A methionine on a helix, next to a strand whose backbone is open to pairing, marks this site on the Rho-binding antiterminator from Piscirickettsiaceae. The binder is an antibody Fv. All structures and binding changes described here are computed, and none has been checked by measurement.

Target sequence: MPIACDLYSQLELAAMRGQTVELYANNDLRYRGPISTLATEKGKEYLVTPEQQKIPLEEIDRIETLN

Starting design: VH: QVHLEESGGGLVKPGGSLRLSCVASGFTFSSDAMSWIRQAPGKGLEWLSYISRSGSTISNADSMKGRFTISRDNARSSLYLQVHSLRVEDTAVYYCARGLLNVVILDNEGTHWGQGTLVTVSS VL: QSALTQPPSASGTPGQRVTISCSGSSSNIGRYIVHWYQQLPGTAPKLLIYSDSNRPSGVPDRFSGSRSGTSASLAISGLRSEDEADYYCAATEQPGPSYVFGTGTKVTVL

Computed backbone of the complex, before any changes:
């Protein structure tokens, strides 16, 4: 399931603002931390972490911004 | 096959206006943030403006000084830059590109930027 | 809008290693990741390195990048004639935000 357009827009704003985020899929925390960049690769969307990990956005259904 | 095609450049007198277009194909345009960048002859790259995939978020360089307006039409897979009150120093090749700022597009080698459209401002 | 500072030129012979510095400030490189772009003569720029040190698919591993403090560096090992191009660093900058490119470095293969 691609991430909803409004959730992706929240991530774009959080990245621009340098905010820490929490990403959830079905109430499971999939990531908490800063955003180095958002990336699209082979038609799939990712959050790239400072440790250079690609966190898939496909199943993300809830986002919280911290700070 | 991913392609970005800029158009709308040309020769214009100072004070004039142009509407630059960038038509996208070979990918889902509505999924990507887009930017405009320019390069004066023999000079470096200058980012001008960014628009989010939905068009809801826009960021502009100070150099635009309210004279340039970015927009997009996702139904037509098109990105636009309206340029007003043109000056000689606006002479440049204008590129559209996928992403920039805090968004990077990693798909399709060599397809992230268009070929550019030349704007020449001369009296 | 400021620019990131790069040397105007760098050169090497085939097989040598060339490095390009990119100097910024706490409002850009000190806070945000760096991308690198390659512009071959007569062409549009291409993404070469993203997020400080990552290579997109299709970019050879002889290209590498790093970021430390308010500076970044691009290295080209095993220099080849096809590497002759202009290279630009770029980063997000506050306030704005805006996106700033470096001043550019012309790499010449001797």
């Amino acid at each position: 399931m691609p991430i909803a357009c409004d959730l992706y827009s929240q991530l774009e704003l959080a990245a621009m603002r340098g905010q820490t985020v929490e990403l959830y899929a079905n109430n499971d925390l999939r990531y908490r931390g800063p955003i180095s960049t958002l990336a699209t690769e082979k038609g799939k969307e990712y959050l790239v972490t400072p440790e250079q990990q690609k966190i898939p956005l496909e199943e993300i259904d809830r986002i919280e911004t911290l700070n | 096959q991913v392609h970005l095609e800029e158009s709308g450049g040309g020769l214009v007198k100072p004070g004039g206006s142009l509407r630059l277009s960038c038509v996208a194909s070979g990918f889902t345009f509505s999924s990507d943030a887009m930017s405009w960048i320019r390069q004066a002859p023999g000079k470096g790259l200058e980012w001008l403006s960014y628009i989010s995939r939905s068009g809801s978020t826009i960021s502009n360089a100070d150099s635009m000084k309210g004279r340039f307006t970015i927009s997009r039409d996702n139904a037509r897979s098109s990105l636009y830059l309206q340029v007003h009150s043109l000056r000689v120093e606006d002479t440049a090749v204008y590129y559209c590109a996928r992403g920039l700022l805090n968004v990077v597009i990693l798909d399709n080698e060599g397809t992230h930027w268009g070929q550019g459209t030349l704007v020449t401002v001369s009296s | 809008q400021s620019a990131l500072t790069q040397p105007p030129s760098a050169s090497g012979t085939p097989g040598q290693r060339v490095t390009i510095s990119c100097s910024g400030s706490s409002s850009n490189i000190g806070r945000y990741i760096v991308h690198w772009y390659q512009q071959l003569p007569g062409t549009a720029p291409k993404l070469l390195i993203y997020s400080d040190s990552n290579r997109p698919s299709g970019v050879p591993d002889r290209f590498s990048g790093s970021r430390s403090g308010t500076s970044a560096s691009l290295a080209i090992s095993g220099l080849r004639s096809e590497d002759e191009a202009d290279y630009y660093c770029a980063a997000t900058e506050q306030p704005g935000p805006s996106y700033v490119f470096g001043t550019g470095t012309k790499v010449t293969v001797l």

Numbering runs sequentially along each chain rather than following an antibody scheme. Binder residues are marked heavy or light, and unmarked residues belong to the target.

## Variant 1

Status of heavy A33H with heavy D107L: predicted affinity falls far below that of the starting design. Heavy D107 originally rests against T40, E41 and K42 and hydrogen-bonds to the backbone of K42 and G43, which a leucine side chain cannot do. Histidine adds bulk where heavy A33 grazes E12. Either could matter, but the variant has no reliable modelled position on the target.

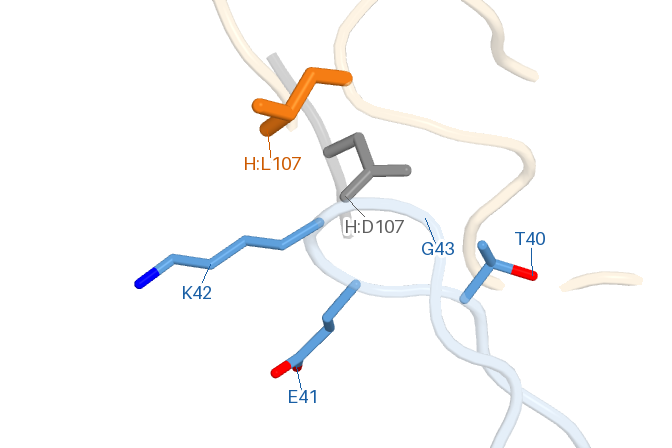
Heavy D107L beside target T40, E41, K42 and G43, with the old side chain gray, the new one orange and target residues blue. Only one of the repeated predictions is pictured each time, with dashes for its possible hydrogen bonds; the description keeps to bonds found in a majority of the models.

## Variant 2

The binder bearing heavy N102S, V104T, L106R and D107E is predicted to engage the target far less tightly than the start. Heavy 102, 104 and 106 normally pair backbone to backbone with L38 and T40. Making this stretch of CDR-H3 more polar may unsettle the pairing, though the new contacts are too uncertain to read.

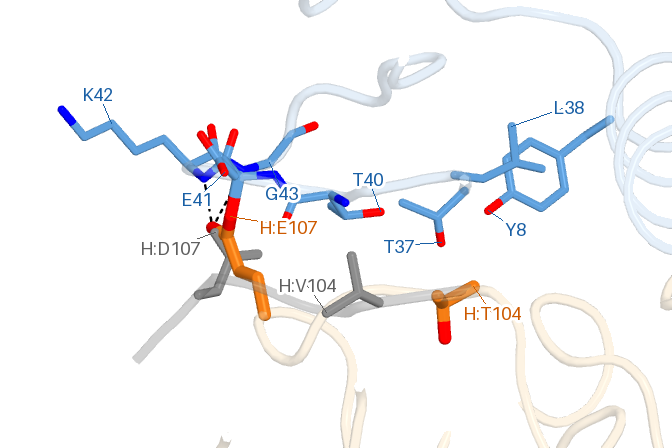
Heavy D107E and V104T near target T37, L38 and T40 through G43.

## Variant 3

Given heavy S54K, L101S, L106N and D107S, the binder is expected to bind far worse than the start. The leucines being replaced lie against M16 and E41, so small polar residues plausibly give up useful packing. No dependable complex emerges to confirm this.

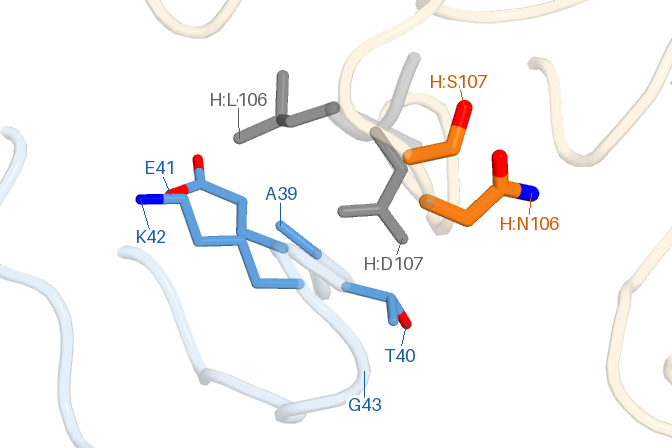
Heavy D107S and L106N along target A39 through G43.

## Variant 4

Heavy N102V with light R31Y, against the target: a large predicted improvement on the start. Heavy V102 keeps the hydrogen bonds to T37 and L38, which use its backbone, and extends its packing from A15 to M16. Valine seems well suited to this nonpolar patch. Light Y31 only brushes G18, as the arginine brushed R17, but removing a positive charge there may also help.

Although heavy D107 loses its bond to G43, this becomes the best design so far, and both substitutions carry forward.

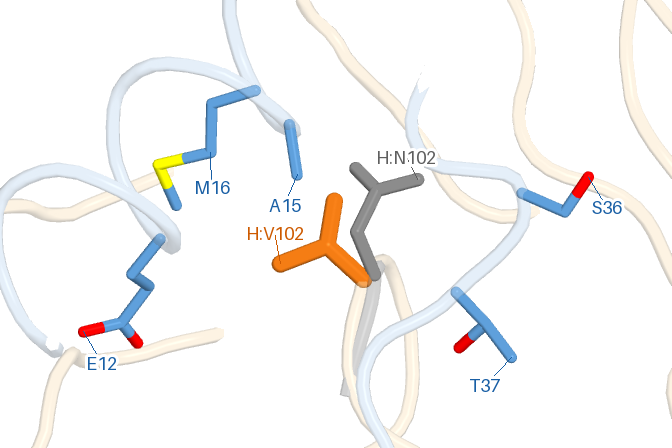
Heavy N102V among target E12, A15, M16, S36 and T37.

## Variant 5

In the heavy V104I and T111Q variant, the modelled interaction stays about as strong as in the best design so far. Isoleucine repeats valine's backbone bonds to L38 and T40 and its contact with A39, while heavy 111 makes no lasting contact either way. Neither substitution is kept.

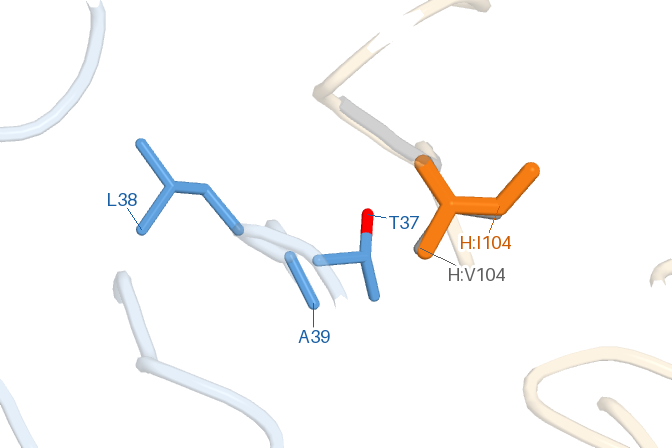
Heavy V104I beside target T37, L38 and A39.

## Variant 6

Status of heavy Y50N, R53W and T57V with light I33T: predicted affinity is greatly diminished versus variant 4. Heavy N50 loses tyrosine's hydrogen bond to E12 and scarcely reaches M16. Heavy W53 trades packing against Y8 and a salt bridge with E45 for contact with S9. Heavy V57 still touches L13 and M16, and light T33 replaces packing with a hydrogen bond to T37. The new contacts apparently cannot repay the losses.

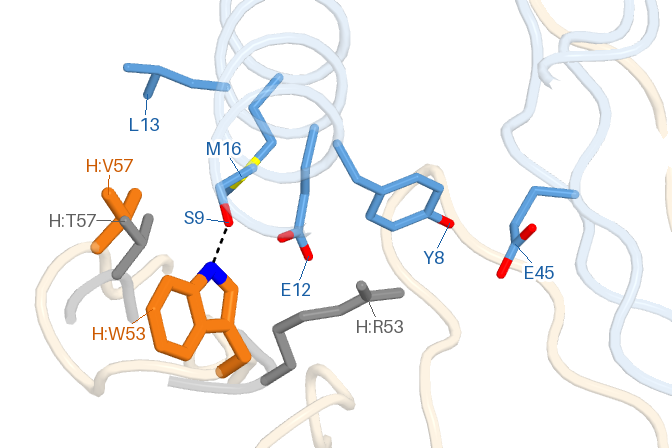
Heavy R53W and T57V with target Y8, S9, E12, L13, M16 and E45.

## Variant 7

The binder bearing heavy V104I and light Y31L is predicted to hold the target about as tightly as variant 4, which stays the best design so far. Strand pairing is unchanged, and light 31 gives up only a glancing contact with G18, suggesting that its aromatic ring contributes little.

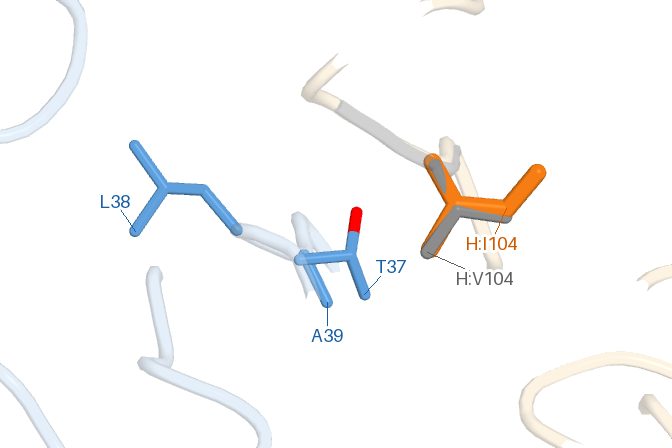
Heavy V104I next to target T37 through A39.

## Variant 8

With heavy S52Y and V104T plus light H35Q and D52V, the binder is expected to bind far worse than variant 4. Light V52 still touches Q52 but cannot hydrogen-bond to it through its side chain, and light 35 loses a faint contact with T37. Yet heavy Y52 gains bonds to S9, and heavy T104 adds one to T37 while staying paired. The contacts do not explain so large a drop.

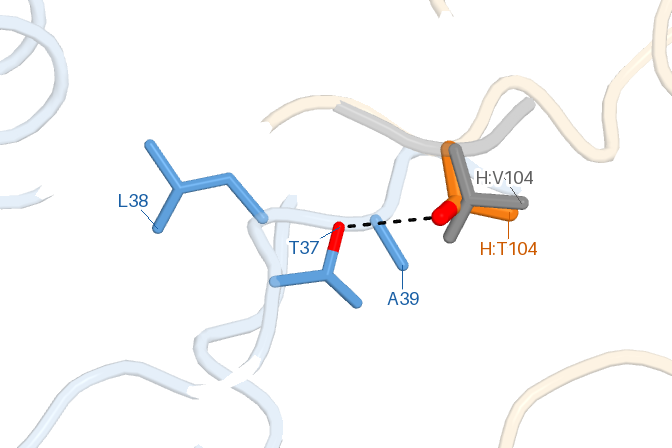
Heavy V104T beside target T37, L38 and A39.

## Variant 9

Heavy S52K and L106H with light S51Y and D52S: a large predicted regression from variant 4. There, light S51 and D52 both hydrogen-bond to Q52, and heavy L106 lies against A39 and E41. Disturbing these together may be the cost, but the variant cannot be placed with confidence.

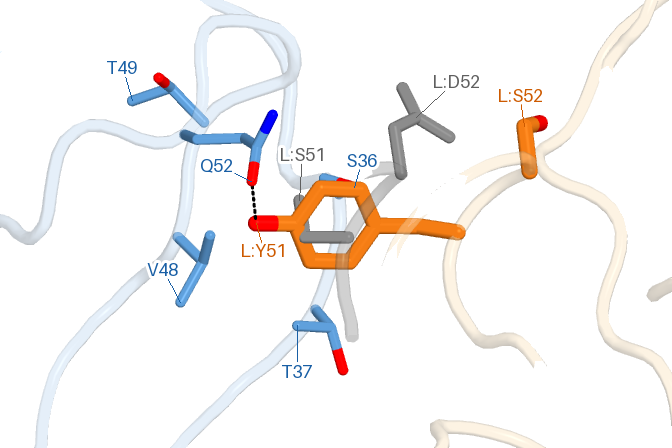
Light S51Y and D52S near target V48, T49 and Q52.

## Variant 10

In the light Y32W and Q94S variant, the computed interaction is weaker than in variant 4. Light Q94 reaches the backbone of M16, a hydrogen bond that the shorter serine loses. The tryptophan merely skims A15, I35 and S36, apparently offering little in return, and light D52 also loses its bond to Q52.

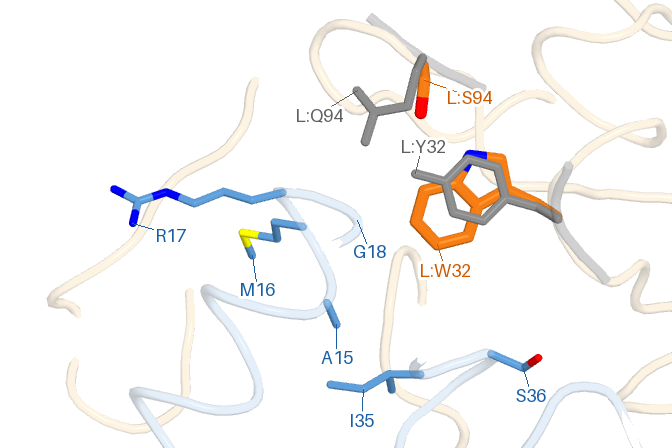
Light Y32W and Q94S with target A15 through G18, I35 and S36.

## Variant 11

Status of heavy T57I, V104I and L106I with light Y31L: predicted affinity improves over variant 4. Heavy I57 lies along the helix against S9, E12 and L13, where threonine touched L13 and M16. Heavy I106 extends the backbone pairing to K42, and heavy I105 now meets T40, although heavy D107 lets go of E41 and the K42 backbone.

Heavy V104I and light Y31L were neutral in variant 7, so the gain probably involves heavy 57, heavy 106 or both. All four substitutions carry forward into the new best design so far.

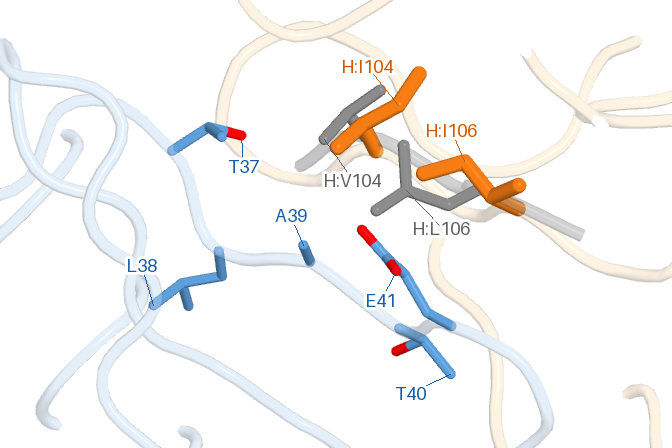
Heavy V104I and L106I along target T37 through E41.

## Variant 12

The binder bearing light Q94R and P97F is predicted to engage the target less tightly than variant 11. The hydrogen bond from light 94 moves from the backbone of M16 to that of R17, and light F97 touches both residues. Light-chain contacts with S36, E41 and P50 disappear, suggesting that the larger side chains nudge the chain out of position.

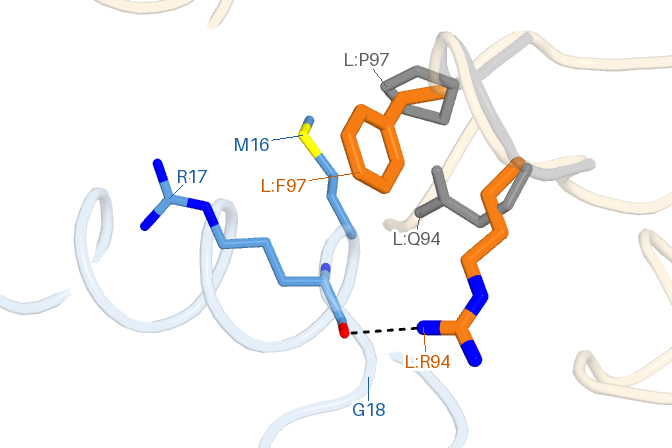
Light Q94R and P97F near target M16, R17 and G18, with the old binder laid onto the new pose.

## Variant 13

Given heavy V102Q and V103Q plus light D52I and Q94R, the binder is expected to bind worse than variant 11. Heavy Q102 loses the bond to T37, heavy Q103 exchanges packing against L38 for a bond to T40, and light I52 no longer bonds to Q52. Light R94 reaches the backbone of A15 and M16, but the heavy chain loses bonds to E12 and K42. New polar contacts seem a poor trade for the earlier fit.

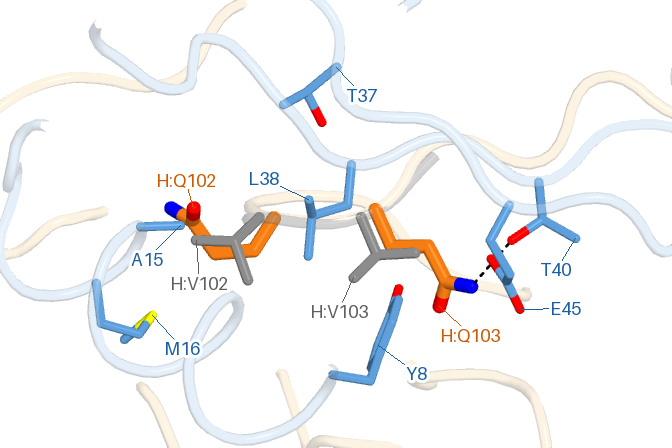
Heavy V102Q and V103Q among target A15, M16, T37, L38 and T40.

## Variant 14

In the heavy V103A and light I33N variant, the modelled interaction weakens relative to variant 11. Alanine hardly reaches L38, against which valine sat. Light N33 adds hydrogen bonds to S36 and the P50 backbone but gives up isoleucine's contact with T37 and V48. Lost nonpolar packing is a plausible cause at either position.

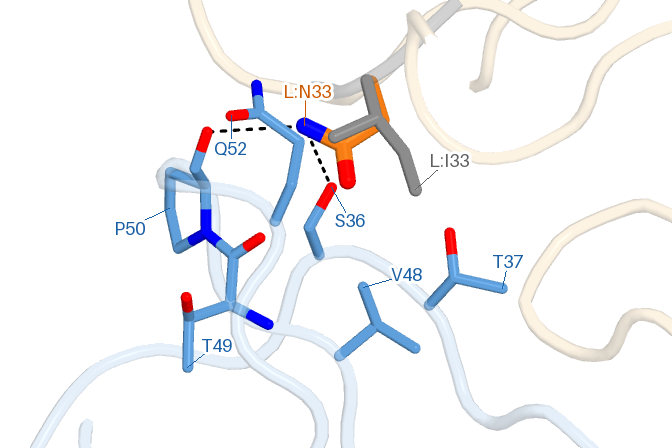
Light I33N with target S36, T37, V48 and P50.

## Variant 15

Heavy Y50P and S52K with light S51L and P97L: a steep predicted regression from variant 11. Heavy Y50 and light P97 both sit against M16 beforehand, and the tyrosine also bonds to E12. Proline removes that side-chain bond and may distort the antibody's own strand, though there is no trustworthy bound arrangement to inspect.

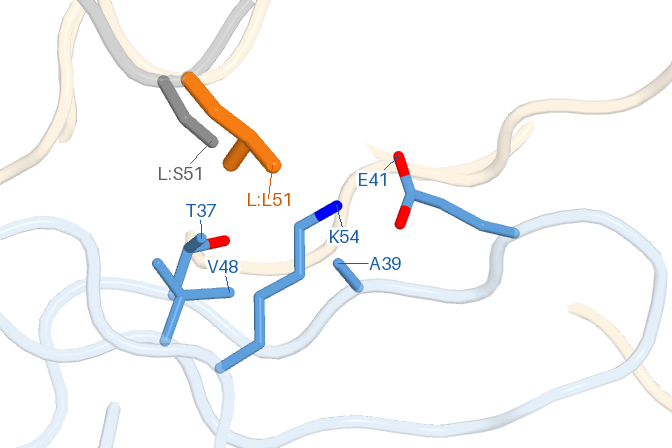
Light S51L near target T37, A39, E41, V48 and K54.

## Variant 16

Status of heavy Y50L and S52D with light I33L and Y50R: predicted affinity falls far below that of variant 11. Heavy L50 loses the bond to E12 and most contact with M16, while heavy D52 brings a negative charge close to E12, probably repelling it. Light L33 leaves T37 and V48. Light R50 loses tyrosine's hold on E41 despite its complementary charge.

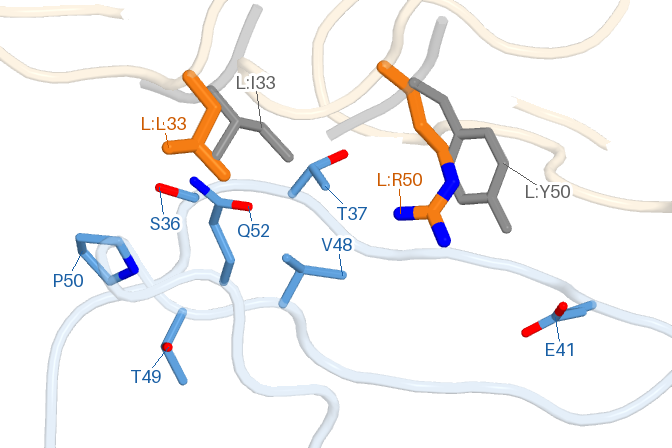
Light I33L and Y50R with target S36, T37, E41, V48 and Q52.

## What the target wants

Variant 11 is the best design overall, with predicted binding far better than the start. It carries heavy T57I, N102V, V104I and L106I and light R31L.

Final design: VH: QVHLEESGGGLVKPGGSLRLSCVASGFTFSSDAMSWIRQAPGKGLEWLSYISRSGSIISNADSMKGRFTISRDNARSSLYLQVHSLRVEDTAVYYCARGLLVVIIIDNEGTHWGQGTLVTVSS VL: QSALTQPPSASGTPGQRVTISCSGSSSNIGLYIVHWYQQLPGTAPKLLIYSDSNRPSGVPDRFSGSRSGTSASLAISGLRSEDEADYYCAATEQPGPSYVFGTGTKVTVL

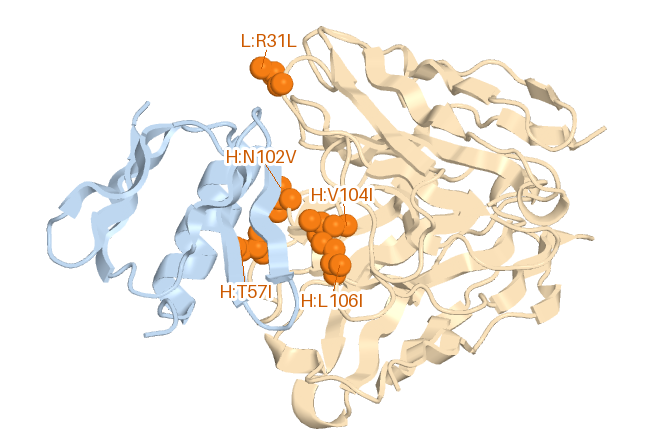
The whole final complex, with the target pale blue, the binder pale orange and side chains that differ from the start as orange spheres.

The predictions favor a CDR-H3 that pairs its backbone with L38, T40 and K42, using valine or isoleucine from heavy 102 to 106. These beta-branched residues generally suit strands, and either serves at heavy 104. On the helix, the favored design surrounds M16 with heavy Y50, L101 and V102 and light P97, and sets heavy I57 against L13. Light I33 supplies nonpolar packing over T37 and V48.

Around this core, the predictions favor keeping the polar links from heavy Y50 to E12, heavy R53 to E45, light Y50 to E41, light D52 to Q52 and light Q94 to the M16 backbone. They disfavor making the CDR-H3 strand smaller or more polar, placing an acid beside E12, and trading packing for extra hydrogen bonds. Because every variant combines substitutions, each preference for a single position remains an inference.